The target was the SCP2 sterol-binding domain-containing protein from Thermoanaerobaculia bacterium: MSADALFSSDWAAALERELAGDDDFRRHAGSWRASLLLVLEADDFHGIREERVLFLDLAHASGHAVRPALPGDDRAARVRVAGPAAAWLDVLGGGLDPSTALMSGRLRLERGSLFSLLPHLEAARRLFAAARRVGIGQSAATELP

The starting design was a 74-residue, three-helix minibinder: SKEFDEELAKNFNDEYFKKQAKEFIEGAEEHLEKDDDDDDDDEEEKEELLLKMTPFFPAMLRLYFRVKALKEKQ

A model of the two together, with the target as the first chain:
């Protein structure tokens, strides 16, 4: 799986659409009420010239936003998870459980705590399942102009 | 699988793990302190949360010792 499109603005928009259509995610995220930063570290091997940061706004029960982070978002986010493309791809490919990734440091929880995340693990798992569906369309992404 | 275990052991950060385990325990202690206030409904919610969280202590310990065993084979 190529990481070149991972966490791009188009990828973020596709994730937002996947989450909007996911009733199970919406139900589980309704109690979470968090804003998150997901950080993809720079990685020349995977074609990622600079880090990419997504801002996820889950604070609204009726709608969720997923977009590239803006300067003020770091101050607003309660959760920050960072890691290399290999770790994100393993999680998205289903080979690495998100909780194991966060416990081991493959994905680093730089803001927030594991305790505060545990009631929301099902929402987090559905978030990553939606992200997997976006990533599964790699051949379609390759065809984009 | 063996590839999974190798990547896990290779990338495992001891200091990060210990910090997360400590903060997890502190979060649990803080939760129990706040929910000891005089509300019977809070006691049911506290118990439900603790039941959801009980498996994670053994999982964290099993992960730690599995990684230590893998590193010793290297």
């Amino acid at each position: 799986m190529s990481a070149d499109a991972l966490f791009s603005s188009d990828w973020a928009a596709a994730l937002e659409r996947e989450l909007a259509g996911d009733d199970d995610f919406r139900r589980h995220a309704g109690s979470w009420r968090a804003s998150l930063l997901l950080v993809l570290e720079a990685d020349d091997f995977h074609g990622i010239r600079e880090e990419r940061v997504l801002f996820l706004d889950l604070a609204h029960a009726s709608g969720h936003a997923v977009r590239p982070a803006l300067p003020g978002d770091d101050r607003a986010a309660r959760v920050r998870v960072a890691g290399p493309a290999a770790a994100w791809l393993d999680v998205l490919g289903g080979g690495l459980d998100p909780s194991t990734a966060l416990m081991s440091g493959r994905l680093r929880l730089e803001r927030g705590s594991l305790f505060s995340l545990l009631p929301h693990l099902e929402a987090a798992r559905r978030l990553f399942a939606a992200a997997r569906r976006v990533g599964i369309g790699q051949s379609a992404a390759t065809e984009l102009p | 699988s063996k590839e999974f275990d190798e990547e896990l052991a290779k990338n495992f950060n001891d200091e990060y793990f210990k910090k997360q385990a400590k903060e997890f325990i502190e979060g649990a202690e803080e939760h129990l302190e706040k929910d000891d206030d005089d509300d019977d409904d809070d006691e049911e919610e506290k118990e439900e949360l603790l039941l959801k969280m009980t498996p994670f202590f053994p999982a964290m310990l099993r992960l730690y010792f599995r990684v230590k065993a893998l590193k010793e084979k290297q």

The site ran from target Gly95 to Leu121, a stretch of short helices, strands and loops. It offered hydrophobic side chains, including Met103, Leu114, Phe115 and Leu118, beside a more polar edge around Ser104 and Arg106. All structures and binding effects were computed, and none was measured. Each mutant was compared with its parent, the best design up to that point.

## Mutant 1

N11H, K52L and T54I together increased predicted affinity. In binder helix 3, Lys52 had made no steady contact, whereas Leu52 packed against target Leu118 and Pro119, a plausible hydrophobic gain. Binder His11 lay against target Arg106 as Asn11 had, position 54 stayed off the interface, and binder Phe56 gained target Met103. All three mutations were carried forward, their separate effects unknown.

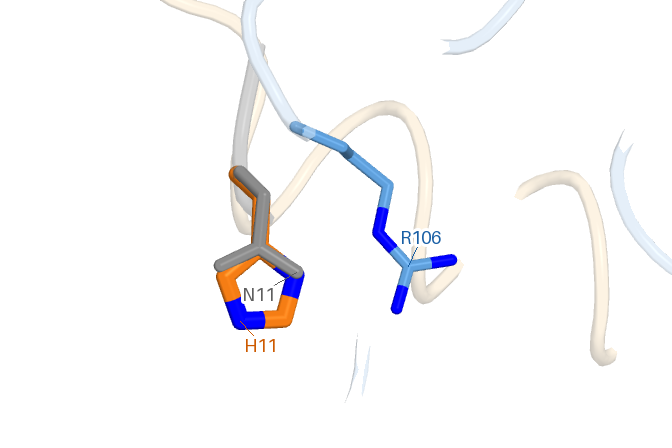
N11H beside target Arg106, with the old side chain gray, the new one orange and target residues blue. Dashes in these pictures mark polar contacts in a single prediction; the text goes by what most predictions agree on, which may be fewer bonds.

## Mutant 2

With F4L and L52I, predicted affinity fell sharply. Binder Phe4 in helix 1 had rested on target Leu96, and binder Leu52 on Leu118 and Pro119. The mutant could not be placed reliably on the target. Isoleucine branches closer to the backbone and may have fitted poorly, but neither change was tested alone.

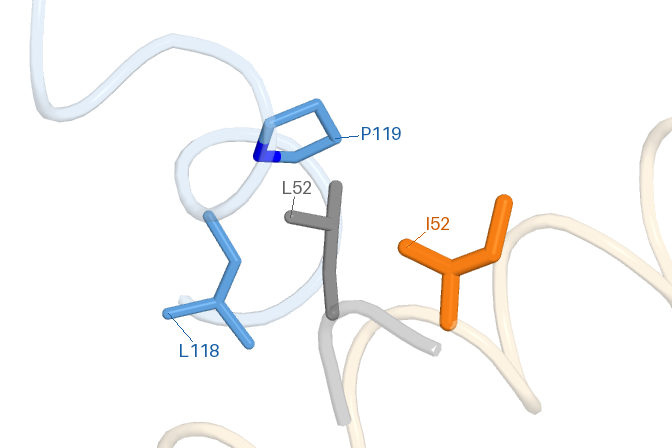
L52I with target Leu118 and Pro119.

## Mutant 3

F12E, A28L and L49M caused a large decrease in predicted affinity, leaving no dependable model of the complex. Binder loop residue Phe12 had covered target Ser104, while binder Ala28 and Leu49 both met Phe115, with Leu49 also reaching Leu118 and Pro119. A new charge at 12 or crowding around Phe115 could have been responsible.

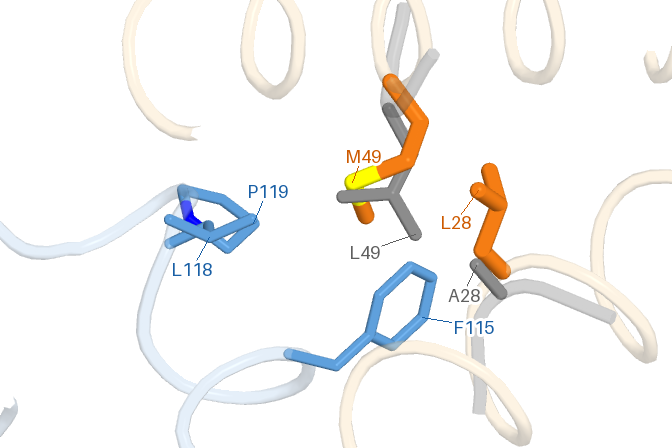
L49M and A28L near target Phe115, Leu118 and Pro119.

## Mutant 4

Predicted affinity dropped steeply with G27F and H31L. In binder helix 2, Gly27 had only grazed target Phe115, and His31 had lain against it. Both replacements were more hydrophobic, yet the binding mode became uncertain, suggesting that added hydrophobicity was not enough around this ring.

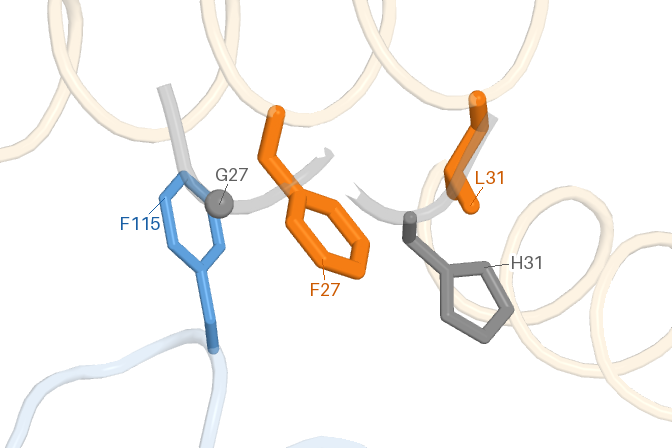
G27F and H31L beside target Phe115.

## Mutant 5

F12Y with F24I greatly decreased predicted affinity. Binder Phe24, in helix 2, had spanned target Leu114, Phe115 and Leu118, which a smaller, branched isoleucine might not do. Tyr12 added a hydroxyl to the ring that had covered target Ser104. Without a trustworthy pose, the effects could not be separated.

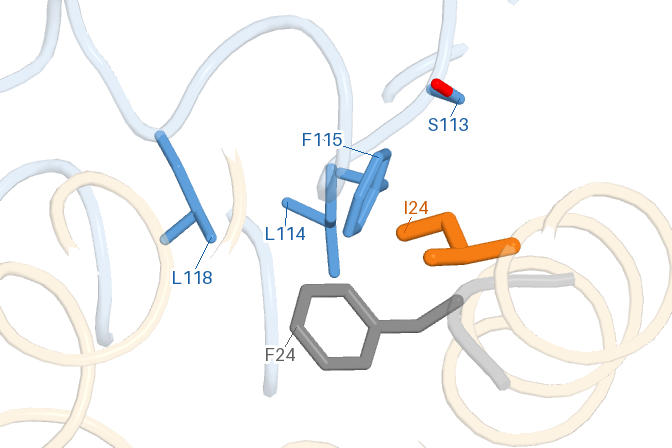
F24I overlaid on the parent's pose, with target Ser113, Leu114, Phe115 and Leu118.

## Mutant 6

The combination of F24T, L52M and L63I lowered predicted affinity substantially, and no convincing complex emerged. Threonine removed the binder's ring from target Leu114, Phe115 and Leu118. The other mutations reshaped helix 3 leucines that had met target Leu118 and Pro119 (Leu52) and Met103 and Ser104 (Leu63), so packing may have suffered in several places.

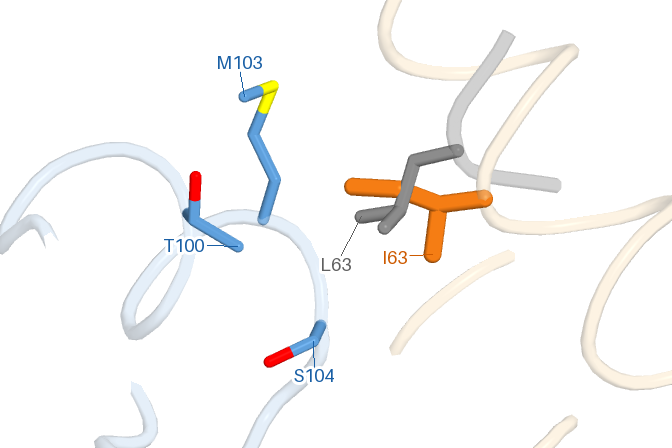
L63I near target Thr100, Met103 and Ser104.

## Mutant 7

F4E and H31Y raised predicted affinity. Binder Tyr31 kept the contact with target Phe115, where its larger ring may have packed better than histidine. Glu4 gave up Phe4's contact with target Leu96, which was evidently dispensable here. Elsewhere, binder Met60 gained target Leu114 and binder Leu63 lost Ser104. The pair became part of the parent.

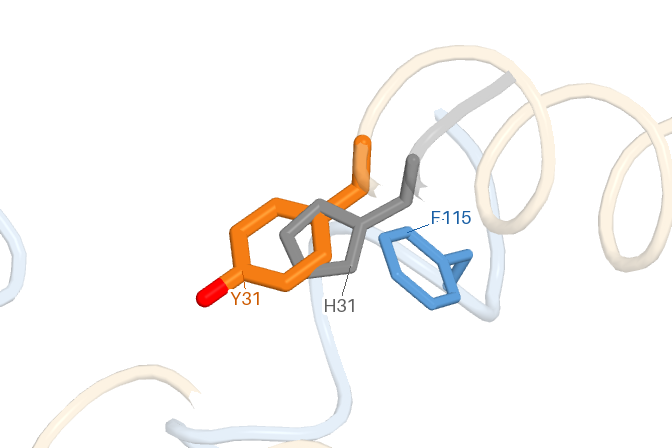
H31Y beside target Phe115.

## Mutant 8

Predicted affinity decreased with F24Y and M60F. Binder Tyr24 still met target Leu114, Phe115 and Leu118, Phe60 still met Met103 and Leu114, and binder Phe17 now packed against Met103. The contacts did not explain the decrease, though a hydroxyl among hydrophobic residues or a rigid ring replacing flexible methionine might.

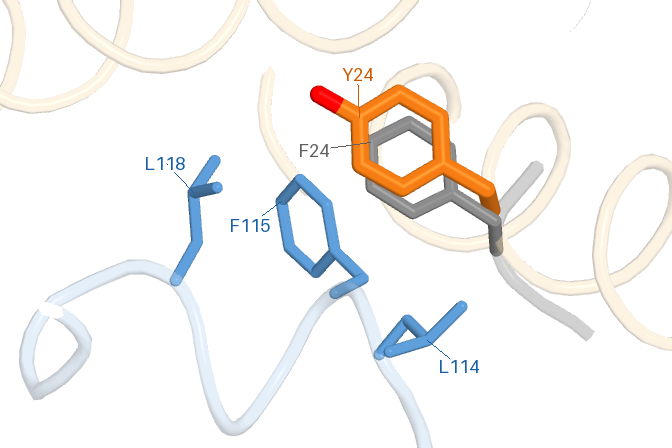
F24Y with target Leu114, Phe115 and Leu118.

## Mutant 9

F17H, Q20I and L52A brought a large loss of predicted affinity and an unresolved binding mode. In binder helix 2, Phe17 had only brushed target Met103, and Gln20 had brushed Leu109 and Leu114. Alanine at 52 was probably too short to replace leucine against target Leu118 and Pro119, although the other mutations may also have contributed.

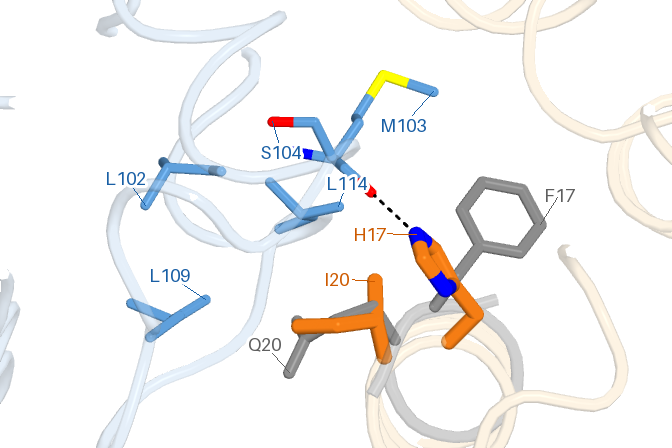
Q20I and F17H near target Leu102, Met103, Ser104, Leu109 and Leu114.

## Mutant 10

With N13R, F17Y and F24L, predicted affinity was far lower, and the binder had no reliable placement. Binder loop residue Asn13 had formed a backbone-to-backbone hydrogen bond with target Ser104, and Phe17 had lightly touched Met103. Leucine kept position 24 hydrophobic but may have covered target Leu114, Phe115 and Leu118 less well.

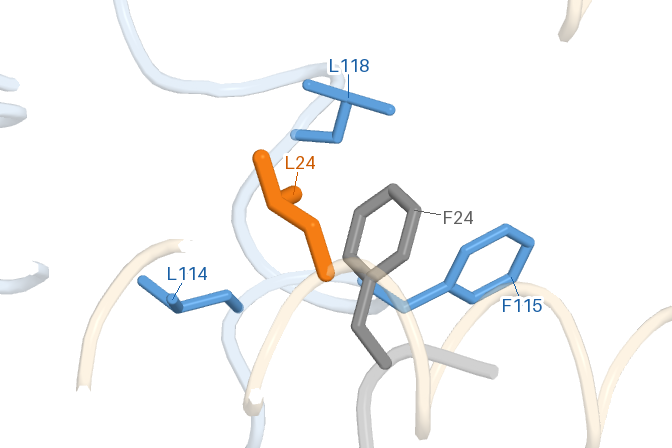
F24L overlaid on the parent's pose, with target Leu114, Phe115 and Leu118.

## Mutant 11

G27Q and E72A increased predicted affinity. Where binder Gly27 had hardly reached target Phe115, Gln27 packed against it and hydrogen-bonded to Ser113. Glutamine also favors a helix more than glycine does. Position 72, late in helix 3, had no lasting target contact either way, making G27Q the likelier cause. Both were retained.

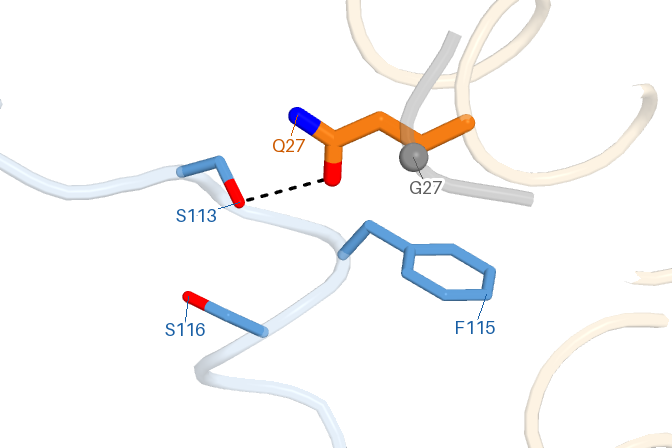
G27Q with target Ser113, Phe115 and Ser116.

## Mutant 12

Y16L and F56Y sharply reduced predicted affinity, with no credible pose remaining. Binder Tyr16, in helix 2, had hydrogen-bonded to the backbone of target Leu102 and Leu109 and packed along Leu102 to Gly105 and Arg108. Leucine lacked both its ring and its hydroxyl. Tyr56 meanwhile added a polar group where binder Phe56 had sat among target Met103, Leu114, Leu118 and Leu121. Either could have been costly.

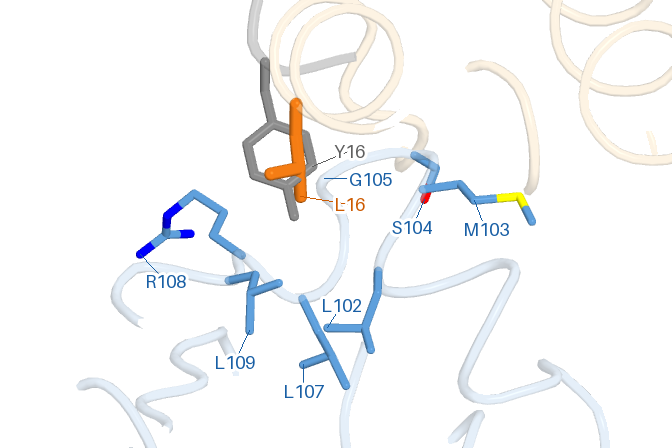
Y16L overlaid on the parent's pose, with target Leu102 to Gly105 and Leu107 to Leu109.

## Mutant 13

A large decrease in predicted affinity followed L8R and N13T, and the complex was poorly defined. Binder Leu8, in helix 1, had skimmed target Thr100 and Ser104. Asn13 had bonded to Ser104 through its backbone, so threonine might have acted by altering the loop's shape. The new charge at 8 was another possible cause.

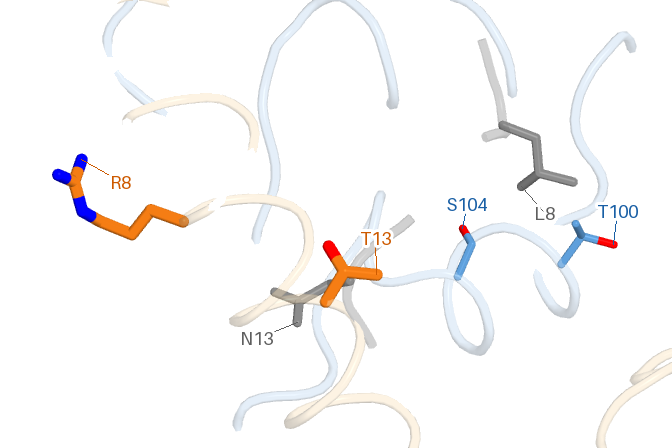
N13T and L8R near target Thr100 and Ser104.

## Mutant 14

E7Q, Q27M and Y31E left predicted affinity essentially unchanged. Binder Met27 packed against target Ser113 and Phe115 without the hydrogen bond, Glu31 still met Phe115, and position 7 stayed marginally in touch with Arg106. Binder Tyr16 lost target Met103, and binder Met60 lost Leu114. Neither the Ser113 bond nor a ring at 31 appeared essential in this combination. The parent was kept.

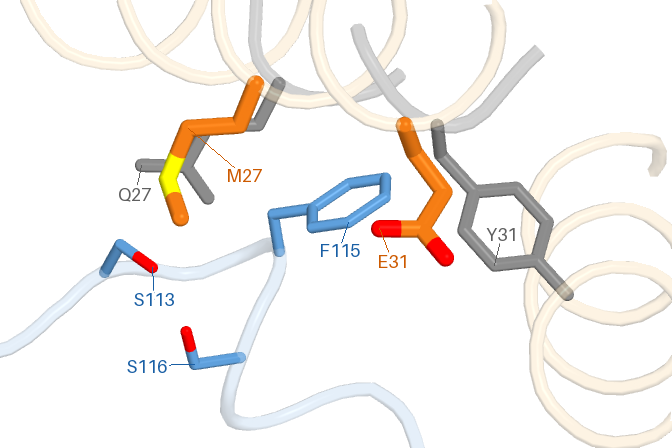
Q27M and Y31E near target Ser113, Phe115 and Ser116.

## Mutant 15

M53N alone greatly decreased predicted affinity. Binder Met53, in helix 3, had packed against target Phe115 and Leu118. Asn53 held neither contact, and neighboring Leu52 also lost Leu118. A short, polar amide was apparently a poor substitute for a long hydrophobic side chain on this patch.

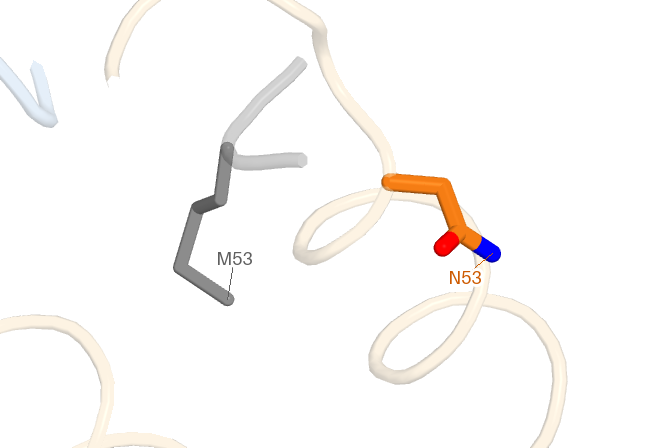
M53N, with the parent binder overlaid on the mutant's pose and no target residue close enough to draw.

## Mutant 16

Predicted affinity fell a long way with H11W and M60T, and the pose became uncertain. Tryptophan added bulk where binder His11 had met target Arg106. Threonine shortened the side chain with which binder Met60 had reached target Met103 and Leu114. Crowding, lost packing or both could account for the result.

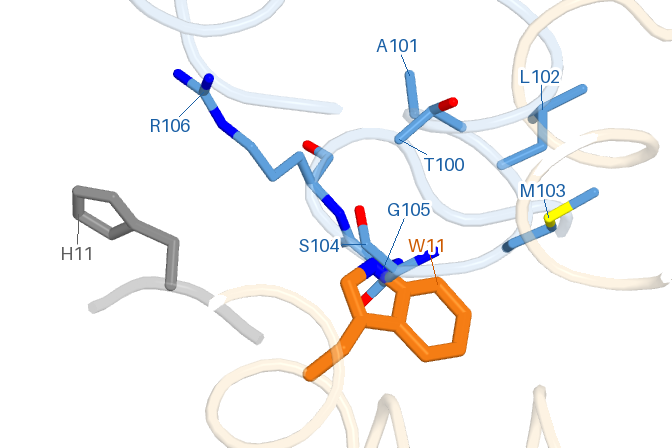
H11W overlaid on the parent's pose, with target Thr100 to Arg106.

## Mutant 17

L70V made no appreciable difference to predicted affinity. Neither leucine nor valine at this position late in binder helix 3 held a contact with the target. Binder Leu63 regained target Ser104 without evident benefit, and the mutation was not kept.

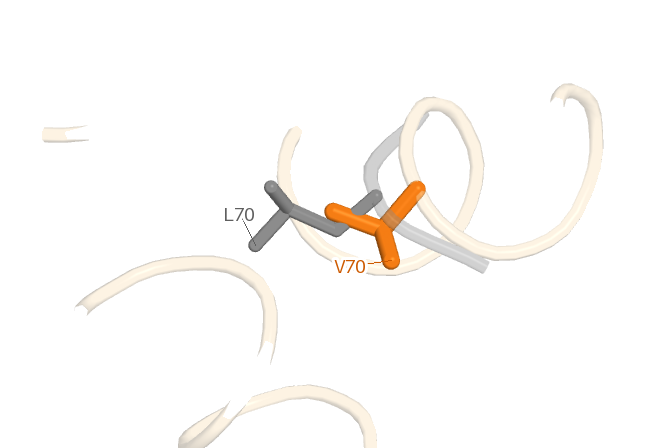
L70V, with no target residue close enough to draw.

## Mutant 18

P58L increased predicted affinity and was adopted. Binder position 58 made no steady target contact before or after, while binder Leu63 regained target Ser104 and binder Leu52 lost Pro119. These shifts offered no clear explanation. Proline cannot donate a backbone hydrogen bond, so replacing it may have steadied helix 3 between the contacting residues Phe56 and Met60.

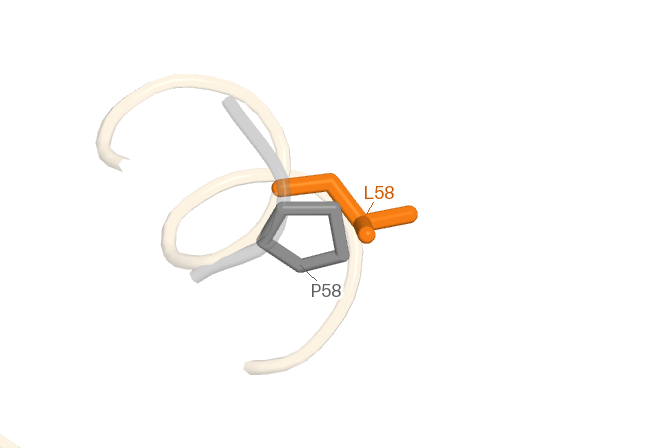
P58L, with no target residue close enough to draw.

## The final design

Mutant 18 was the best design overall: SKEEDEELAKHFNDEYFKKQAKEFIEQAEEYLEKDDDDDDDDEEEKEELLLLMIPFFLAMLRLYFRVKALKAKQ

It carried F4E, N11H, G27Q, H31Y, K52L, T54I, P58L and E72A. Its predicted affinity was far higher than that of the starting design, and its interface was modelled with confidence.

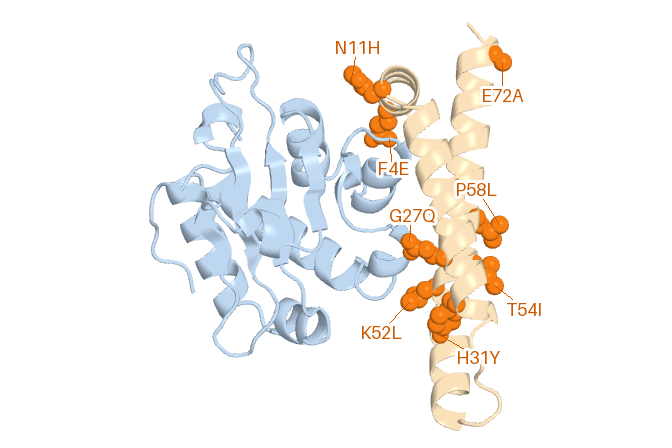
The final complex, with the target pale blue, the binder pale orange and side chains that differ from the start as orange spheres.

## What the target wants

The predictions favored hydrophobic coverage of target Met103, Leu114, Phe115 and Leu118, supplied by binder Phe24, Leu49, Leu52, Met53, Phe56, Met60 and Leu63. The clearest evidence was for a long nonpolar side chain at 53. Every mutant that replaced Phe24, Leu52 or Met60 also lost predicted affinity, though each carried other changes.

At the polar edge, the favored designs kept binder Tyr16 bonded to the backbone of target Leu102 and Leu109, the Phe12–Asn13 loop against Ser104, and His11 beside Arg106. Around target Phe115, they kept a small Ala28 and accepted glutamine or methionine at 27 and tyrosine or glutamate at 31. Leucine was preferred to proline at 58, within helix 3.

The predictions argued against shortening the central hydrophobic side chains or making them polar, and against assuming that a similar or bulkier hydrophobic residue would fit as well.